# Side chains at the interface: a minibinder for a CHAD domain protein

Our target today is a CHAD domain-containing protein from Streptomycetaceae, and what we have may be just one domain of it.

Here is the target: MPSALQYATEAVDFHRALTVPRGPAAAGRTELDALHAHLLALYHLLDAHTDRTARLAPAEADRLRACRIRLWQAAEHLHAAYHRAPHPMTGRPPTREACRARLPEGAPEHTVCGRHLSTALTVRRDHTPTDLHDPLTDRIRH

And here is our starting binder, 94 residues long: SEEDELDEEELEEFIKKVAKKLNKKDAKVLKRLMNVIKKNKELRKKMKEVDHKDPNVQKMFMDVSKNYGKKKKKVPEEELKEEASLALEDLLNM

Predicted starting complex, target first:
Amino acid sequence: MPSALQYATEAVDFHRALTVPRGPAAAGRTELDALHAHLLALYHLLDAHTDRTARLAPAEADRLRACRIRLWQAAEHLHAAYHRAPHPMTGRPPTREACRARLPEGAPEHTVCGRHLSTALTVRRDHTPTDLHDPLTDRIRH
Amino acid sequence: SEEDELDEEELEEFIKKVAKKLNKKDAKVLKRLMNVIKKNKELRKKMKEVDHKDPNVQKMFMDVSKNYGKKKKKVPEEELKEEASLALEDLLNM
Repeated sequence: MPSALQYATEAVDFHRALTVPRGPAAAGRTELDALHAHLLALYHLLDAHTDRTARLAPAEADRLRACRIRLWQAAEHLHAAYHRAPHPMTGRPPTREACRARLPEGAPEHTVCGRHLSTALTVRRDHTPTDLHDPLTDRIRH
Repeated sequence: SEEDELDEEELEEFIKKVAKKLNKKDAKVLKRLMNVIKKNKELRKKMKEVDHKDPNVQKMFMDVSKNYGKKKKKVPEEELKEEASLALEDLLNM
């Protein structure tokens, strides 16, 4: 069974070995979807690590929580980039409505939006805008 | 444009449906949140765009209300405004 350490090590090795195209080519929606999935998988792993750490090492858990929040914010930017990827026909960023119309049922792009909303619900349940701006807990708010 | 105006009757039905799943404290937060949305032109437009019958929309406002209902101090209106903006953007970027 792969441990979390073994998984993380293999993921780093994979990313270091990955070749990004050198020519002038914009990242495509499929690539952005995959990167978004990677960030949110890490988000959920950090969520689990934060939960198991909170009682035993609160200062460590505070930093893991902050890291998780910054991963969510990075994923928000990837999701935004996905929706701003140029249209194949026009080469221009679409409007929100036009982007949604490009997401036919069963397309890989549907996966990114569903994944994002599923995690967004968790974020709204667990965090406030103040937490997102300053993820380290501020006891003075009491 | 009249097409930009939020249907008050539809919104009240939405509030009642979500509030049934909330305790009294959380329901008060929901009502504060909806009042913040109604007072802001940009947020009203976004609220009109979301499908009020979509379970994800209902769950979003339920979960936000519960999250804020847990707080010991009353949350400032400006933080509720930012929360509403973030929630509506998440729902509209589907």

The site is mostly helical. On the target, Leu117, Ala120 and Leu121 offer a nonpolar surface that leads into Arg124, Arg125 and a short turn through His127 and Thr128 to Pro129. Arg96 and Arg100 form another part of the site. The binder meets all this mainly with its fourth and fifth helices.

Structures and outcomes alike are computed, not measured: each change in binding reflects how a structure prediction model rates that variant's interface. In each round we make one swap in the best design so far, which I'll call the parent.

## Round 1: L86I

Looking at L86I, in the binder's fifth helix, the predicted binding verdict is unfavorable. Isoleucine rests against the target's Arg124 and Pro129, just as leucine does, but the binder's Glu79 loses touch with Pro129. Isoleucine branches closer to the backbone, so perhaps it alters how this helix sits. We keep leucine.

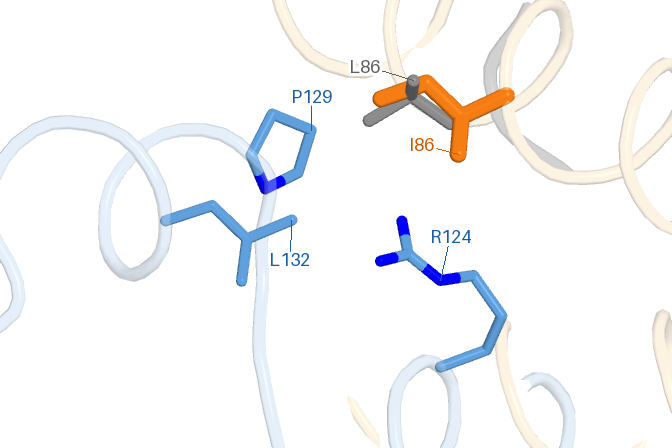
L86I beside the target's Arg124, Pro129 and Leu132, with the old side chain gray, the new one orange and target residues blue. Dashes in these pictures mark polar contacts in a single prediction; only those that persist from model to model count as bonds in the text.

## Round 2: D63A

D63A, in the binder's fourth helix, takes predicted binding up from the parent. Both side chains lie against the target's Arg125, so the contacts alone don't explain it. But notice that the aspartate makes no salt bridge there. Alanine may spare the cost of shielding an unpaired charge from water, and it suits a helix better. This variant becomes the parent.

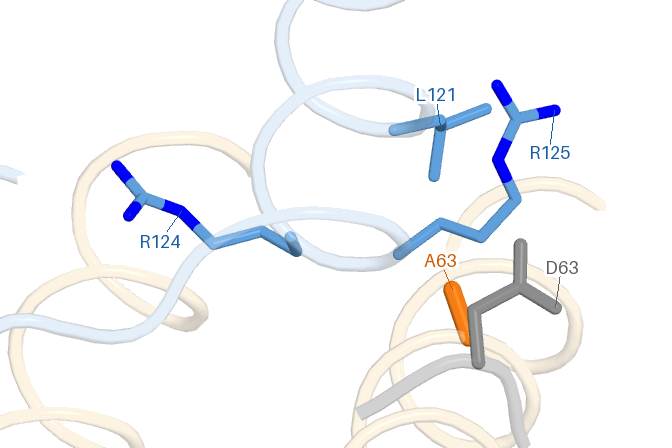
D63A with the target's Leu121, Arg124 and Arg125.

## Round 3: D90E

The model suggests that D90E, in the fifth helix, leaves affinity for the target lower than before. Aspartate touches the target's Ala120 and forms a salt bridge with Arg124, close to the like charge of Glu76. Glutamate keeps all of that and leans further on Arg124, while the binder's Glu89 gains a salt bridge to the target's Arg96. No lost contact accounts for the drop; possibly the extra carbon fits awkwardly. Aspartate stays.

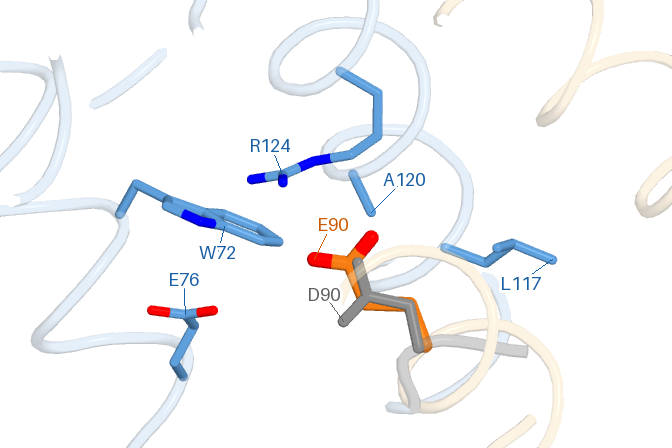
D90E among the target's Trp72, Glu76, Leu117, Ala120 and Arg124.

## Round 4: E49M

For E49M, over in the binder's third helix, the computed verdict is neutral. Glutamate only grazes the target's Arg96, and methionine only grazes Arg100. We seem to be trading one marginal contact for another, and the parent stands.

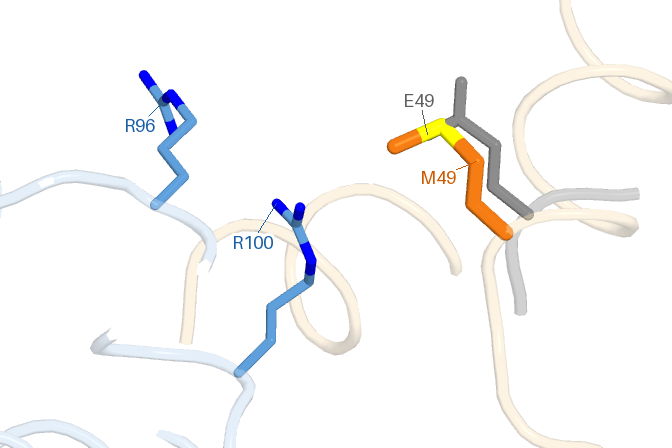
E49M near the target's Arg96 and Arg100.

## Round 5: Y68K

Y68K, in the fourth helix, brings predicted binding down. The tyrosine lies against the target's Thr128, whereas lysine just brushes Thr128 and Pro129. The binder's Glu79 also loses its hydrogen bond to Thr128 and its contact with Pro129, although the binder's Met60 picks up the target's Ala120. A broad, rigid ring probably supports this turn better than a flexible, charged chain. We keep tyrosine.

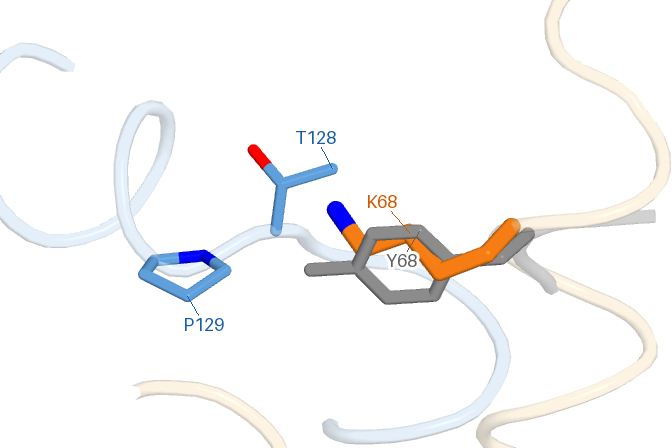
Y68K next to the target's Thr128 and Pro129.

## Round 6: E82Q

The model suggests that E82Q, in the fifth helix, lowers affinity. Glutamine still reaches the target's Pro129, but glutamate's hydrogen bond to His133 is gone. New hydrogen bonds, from the binder's Asn67 to the target's Arg125 backbone and from the binder's Asn93 to the target's Arg96, don't make up the difference. The two side chains are nearly the same shape, so the charged carboxylate is likely what matters. Glutamate stays.

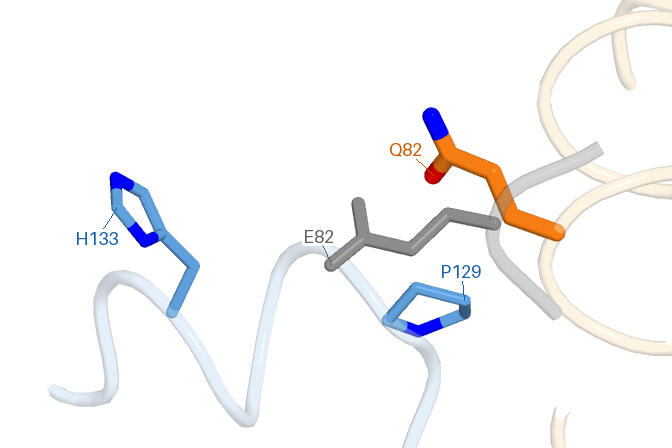
E82Q with the target's Pro129 and His133.

## Round 7: E49Y

Looking at E49Y, the predicted verdict is neutral. Glutamate's faint contact with the target's Arg96 disappears, and tyrosine finds no lasting partner. A ring can stack against an arginine, but nothing here suggests that it does. The parent is unchanged.

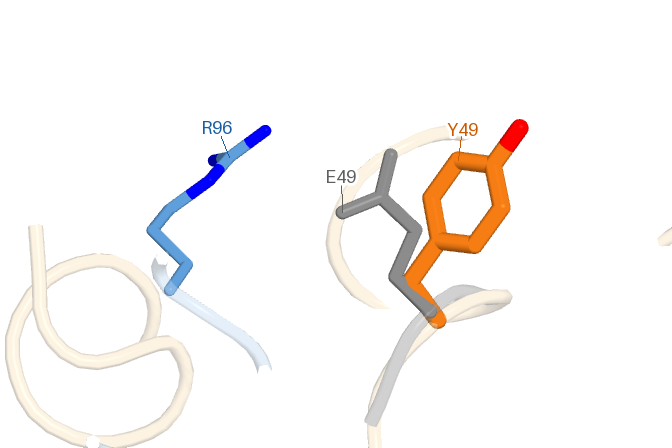
E49Y near the target's Arg96.

## Round 8: E82N

E82N sends predicted binding far below the parent. Asparagine loses the hydrogen bond to the target's His133 and hardly reaches Pro129. The binder's Glu79 lets go of the target's Thr128 and Pro129 too, though the binder's Asn93 gains a hydrogen bond to the target's Arg96. Compare glutamine, which gives up the charge: asparagine gives up both charge and length, plausibly explaining the larger loss. We hold on to glutamate.

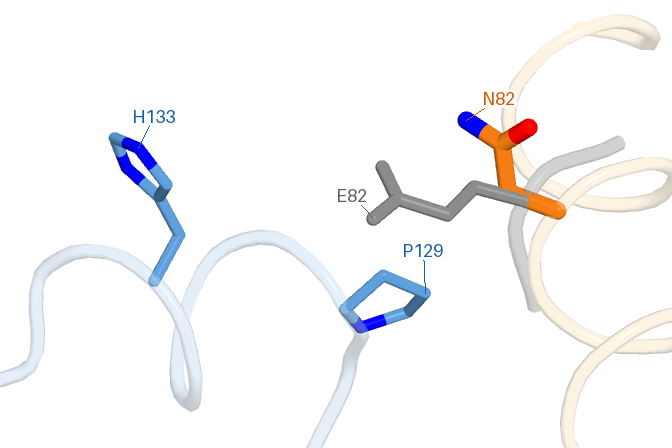
E82N with the target's Pro129 and His133.

## Round 9: E83M

The model suggests that E83M, in the fifth helix, leaves affinity higher than before. In this parent, glutamate touches only the target's Pro129; methionine lies against both Pro129 and Arg124. Remember that an arginine has a nonpolar stem, which a flexible, greasy side chain may cover well.

The neighborhood shifts too. The binder's Met60 gains the target's Ala120, and the binder's Asn67 gains a hydrogen bond to the target's Arg125 backbone. Meanwhile the binder's Val64 loses the target's Arg124, and the binder's Glu79 loses its hydrogen bond to the target's Thr128. We carry Met83 forward alongside Ala63.

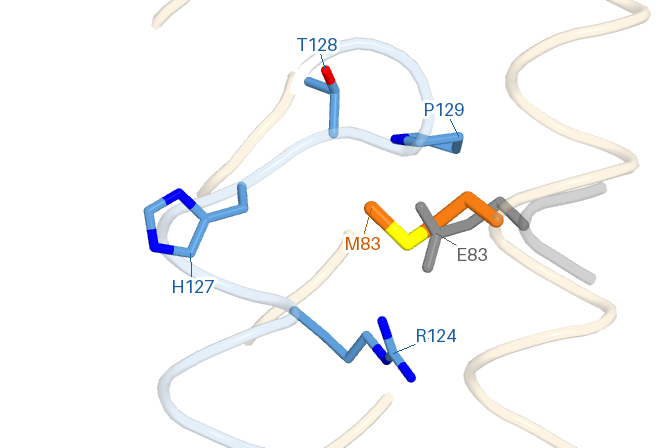
E83M with the target's Arg124, His127, Thr128 and Pro129.

## Round 10: D90V

For D90V, the computed binding verdict is strongly unfavorable. Valine keeps the contact with the target's Ala120 and is no longer a negative charge beside Glu76, but it cannot form the salt bridge with Arg124. That bridge appears to be worth much more than any repulsion costs. Aspartate remains.

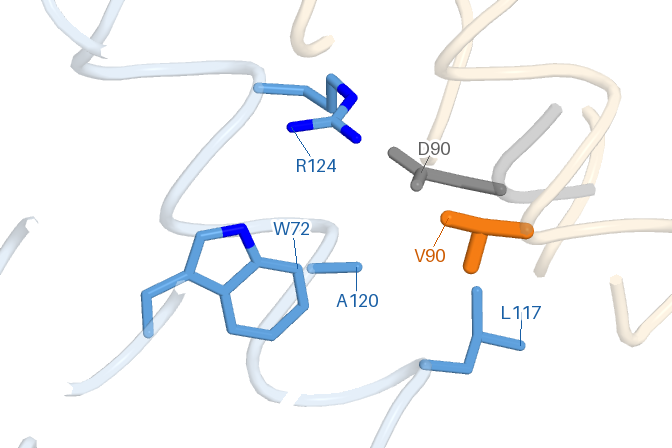
D90V among the target's Trp72, Leu117, Ala120 and Arg124.

## Round 11: D90W

With D90W, predicted binding falls far below the parent. The model cannot place this variant on the target with confidence, so we can't read its contacts. Tryptophan has no charge to offer the target's Arg124 and is probably too bulky for the space beside Ala120. Taken with glutamate and valine, this suggests that both size and charge matter here. We keep aspartate.

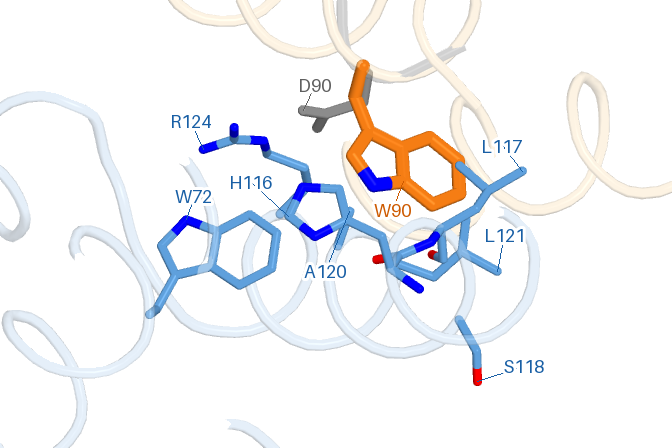
D90W, laid onto the earlier design's pose, with target residues including Trp72, Leu117, Ala120, Leu121 and Arg124.

## Round 12: K70Y

The model suggests that K70Y, in the fourth helix, leaves affinity about where it was. Lysine skims the target's Arg125 and Asp126, and tyrosine makes no consistent contact. You might imagine the lysine pairing with that aspartate, but it seems too peripheral to contribute much. The parent stands.

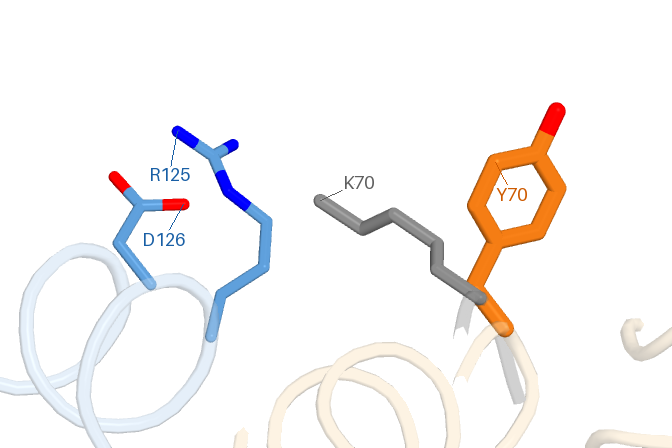
K70Y near the target's Arg125 and Asp126.

## Round 13: K59Q

Looking at K59Q, also in the fourth helix, the predicted verdict is neutral. Both residues rest against the target's Leu121. Presumably the carbon stem they share supplies that contact, and the charge at the tip matters little. Lysine stays.

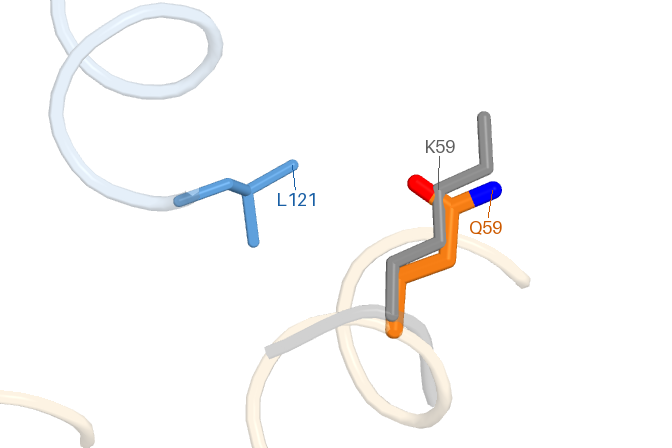
K59Q beside the target's Leu121.

## Round 14: N67E

N67E, in the fourth helix, takes predicted binding sharply down. Asparagine hydrogen-bonds to the target's backbone at Arg124, Arg125 and His127. Glutamate still touches Arg125, but those bonds all vanish. An acid near arginines sounds attractive until you consider the actual partners: an amide can donate hydrogen bonds to backbone carbonyls, and a carboxylate cannot. That difference, perhaps with the extra length, likely explains the loss. We keep asparagine.

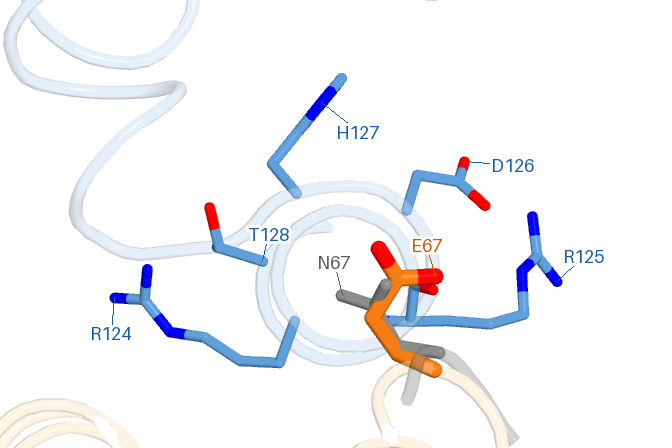
N67E with the target's Arg124, Arg125, Asp126, His127 and Thr128.

## Round 15: S1D

The model suggests that S1D leaves affinity essentially unchanged. This is the binder's very first residue, in a loop, and neither serine nor aspartate holds any contact with the target. The added charge apparently has nothing to act on, and serine stays.

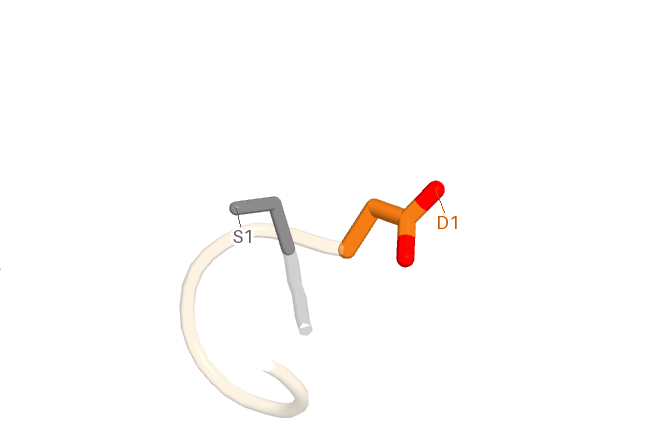
S1D, with no target residue close enough to be drawn.

## Round 16: M60I

For M60I, in the fourth helix, the computed verdict is neutral. Methionine spans the target's Ala120, Leu121 and Arg124; isoleucine keeps the last two. The binder's Ala63 now touches the target's Arg124, and the backbone hydrogen bond of the binder's Leu92 moves from the target's Arg100 to Arg96. Either nonpolar side chain seems to serve. We stay with methionine.

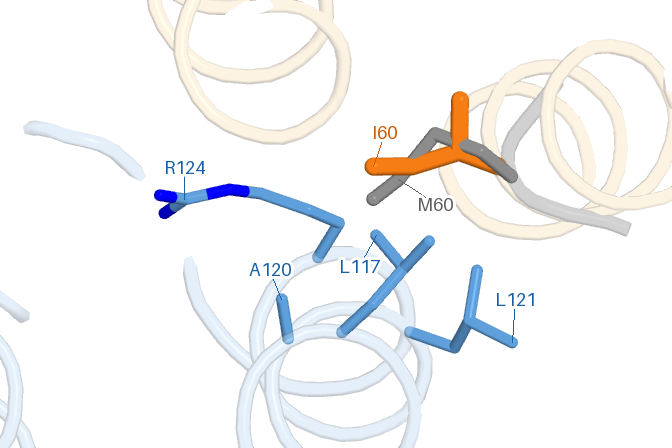
M60I with the target's Leu117, Ala120, Leu121 and Arg124.

## Round 17: L92K

L92K, near the end of the fifth helix, leaves predicted binding flat. Leucine's backbone hydrogen-bonds to the target's Arg100, whereas with lysine only a glancing contact remains. That bond seems to contribute little, and the parent carries on.

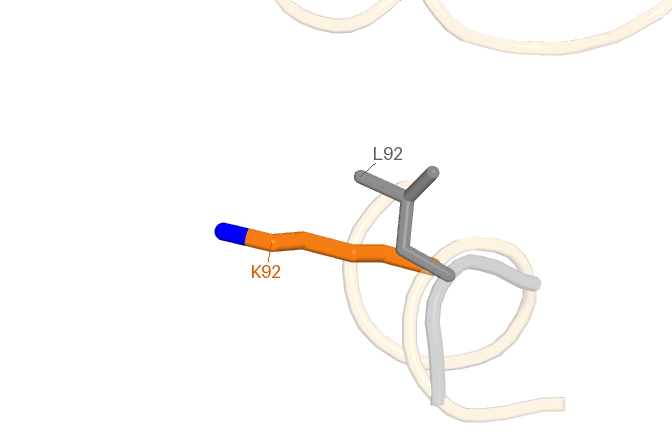
L92K, with no target residue near enough to appear.

## Round 18: N56G

The model suggests that N56G, in the fourth helix, leaves affinity much as it was. Asparagine sits against the target's Leu117, while glycine only comes lightly into range of Leu117 and Leu121. The binder's Leu92 also loses its backbone bond to the target's Arg100. A polar amide probably gains little from a leucine surface, so there is little to lose. Asparagine stays.

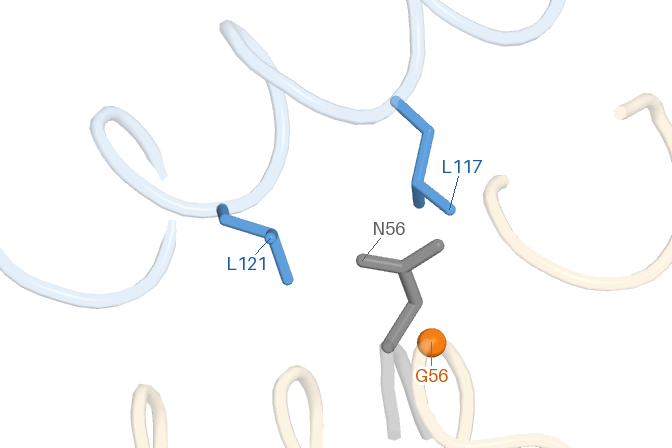
N56G near the target's Leu117 and Leu121.

## Round 19: K70H

Looking at K70H, the predicted binding verdict is neutral. Like tyrosine, histidine gives up lysine's light contact with the target's Arg125 and Asp126 and finds no replacement. The binder's Met83 also loses touch with the target's Arg124 at no evident cost, so that contact may not be the whole story of its benefit. We keep lysine.

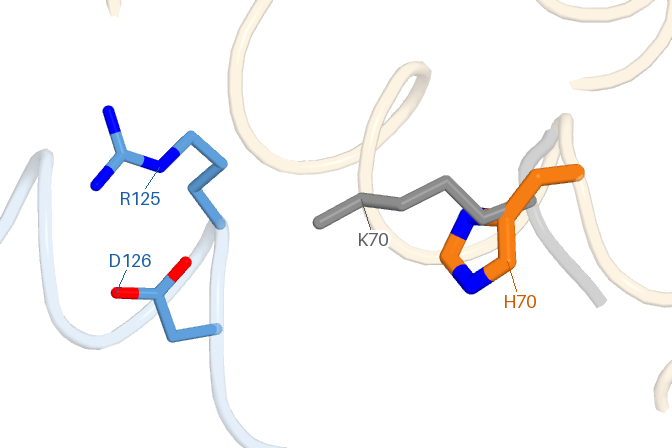
K70H near the target's Arg125 and Asp126.

## What this target wants

The best design overall carries D63A and E83M. Its predicted binding is far better than the starting design's, and the model is confident in the interface.

Here is its sequence: SEEDELDEEELEEFIKKVAKKLNKKDAKVLKRLMNVIKKNKELRKKMKEVDHKDPNVQKMFMAVSKNYGKKKKKVPEEELKEMASLALEDLLNM

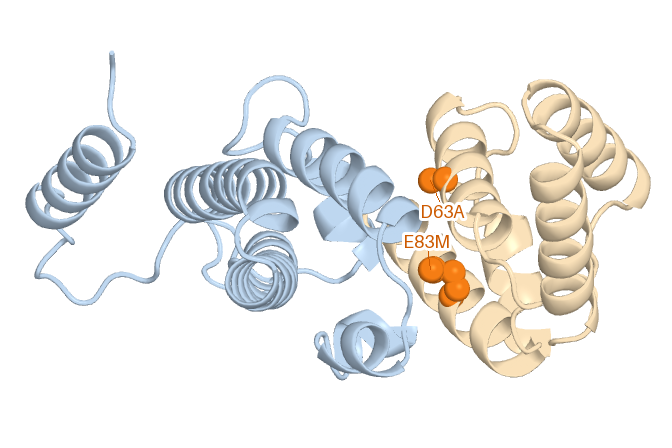
The whole final complex, with the target pale blue, the binder pale orange and the side chains that differ from the start as orange spheres.

The predictions favor a binder organized around the target's stretch from Arg124 to Pro129, with two precise polar anchors. One is the binder's Asp90, a short acid that pairs with the target's Arg124. The other is the binder's Asn67, an amide that bonds to the target's backbone.

Around those anchors, the predictions favor uncharged contact: on the binder, a small alanine at 63 against the target's Arg125, methionine at 83 and leucine at 86 against the target's Arg124 and Pro129, and tyrosine at 68 against the target's Thr128. At binder position 82 they prefer glutamate to either amide, although its hydrogen bond to the target's His133 is absent from the final model.

There is more freedom elsewhere. Binder position 60 takes methionine or isoleucine, and positions 1, 49, 56, 59, 70 and 92 tolerate the swaps tried, even though the final model shows the binder's Glu49 in a salt bridge with the target's Arg96.

What the predictions discourage is a longer or nonpolar residue at 90, an acid at 67, lysine at 68, isoleucine at 86 and, above all at 82, a short neutral amide. And be wary of adding an acid simply because the target has arginines nearby. Here the model favors one where it makes a well-fitted pairing, and prefers a nonpolar side chain at 63 and 83, where the acid merely lies against the surface.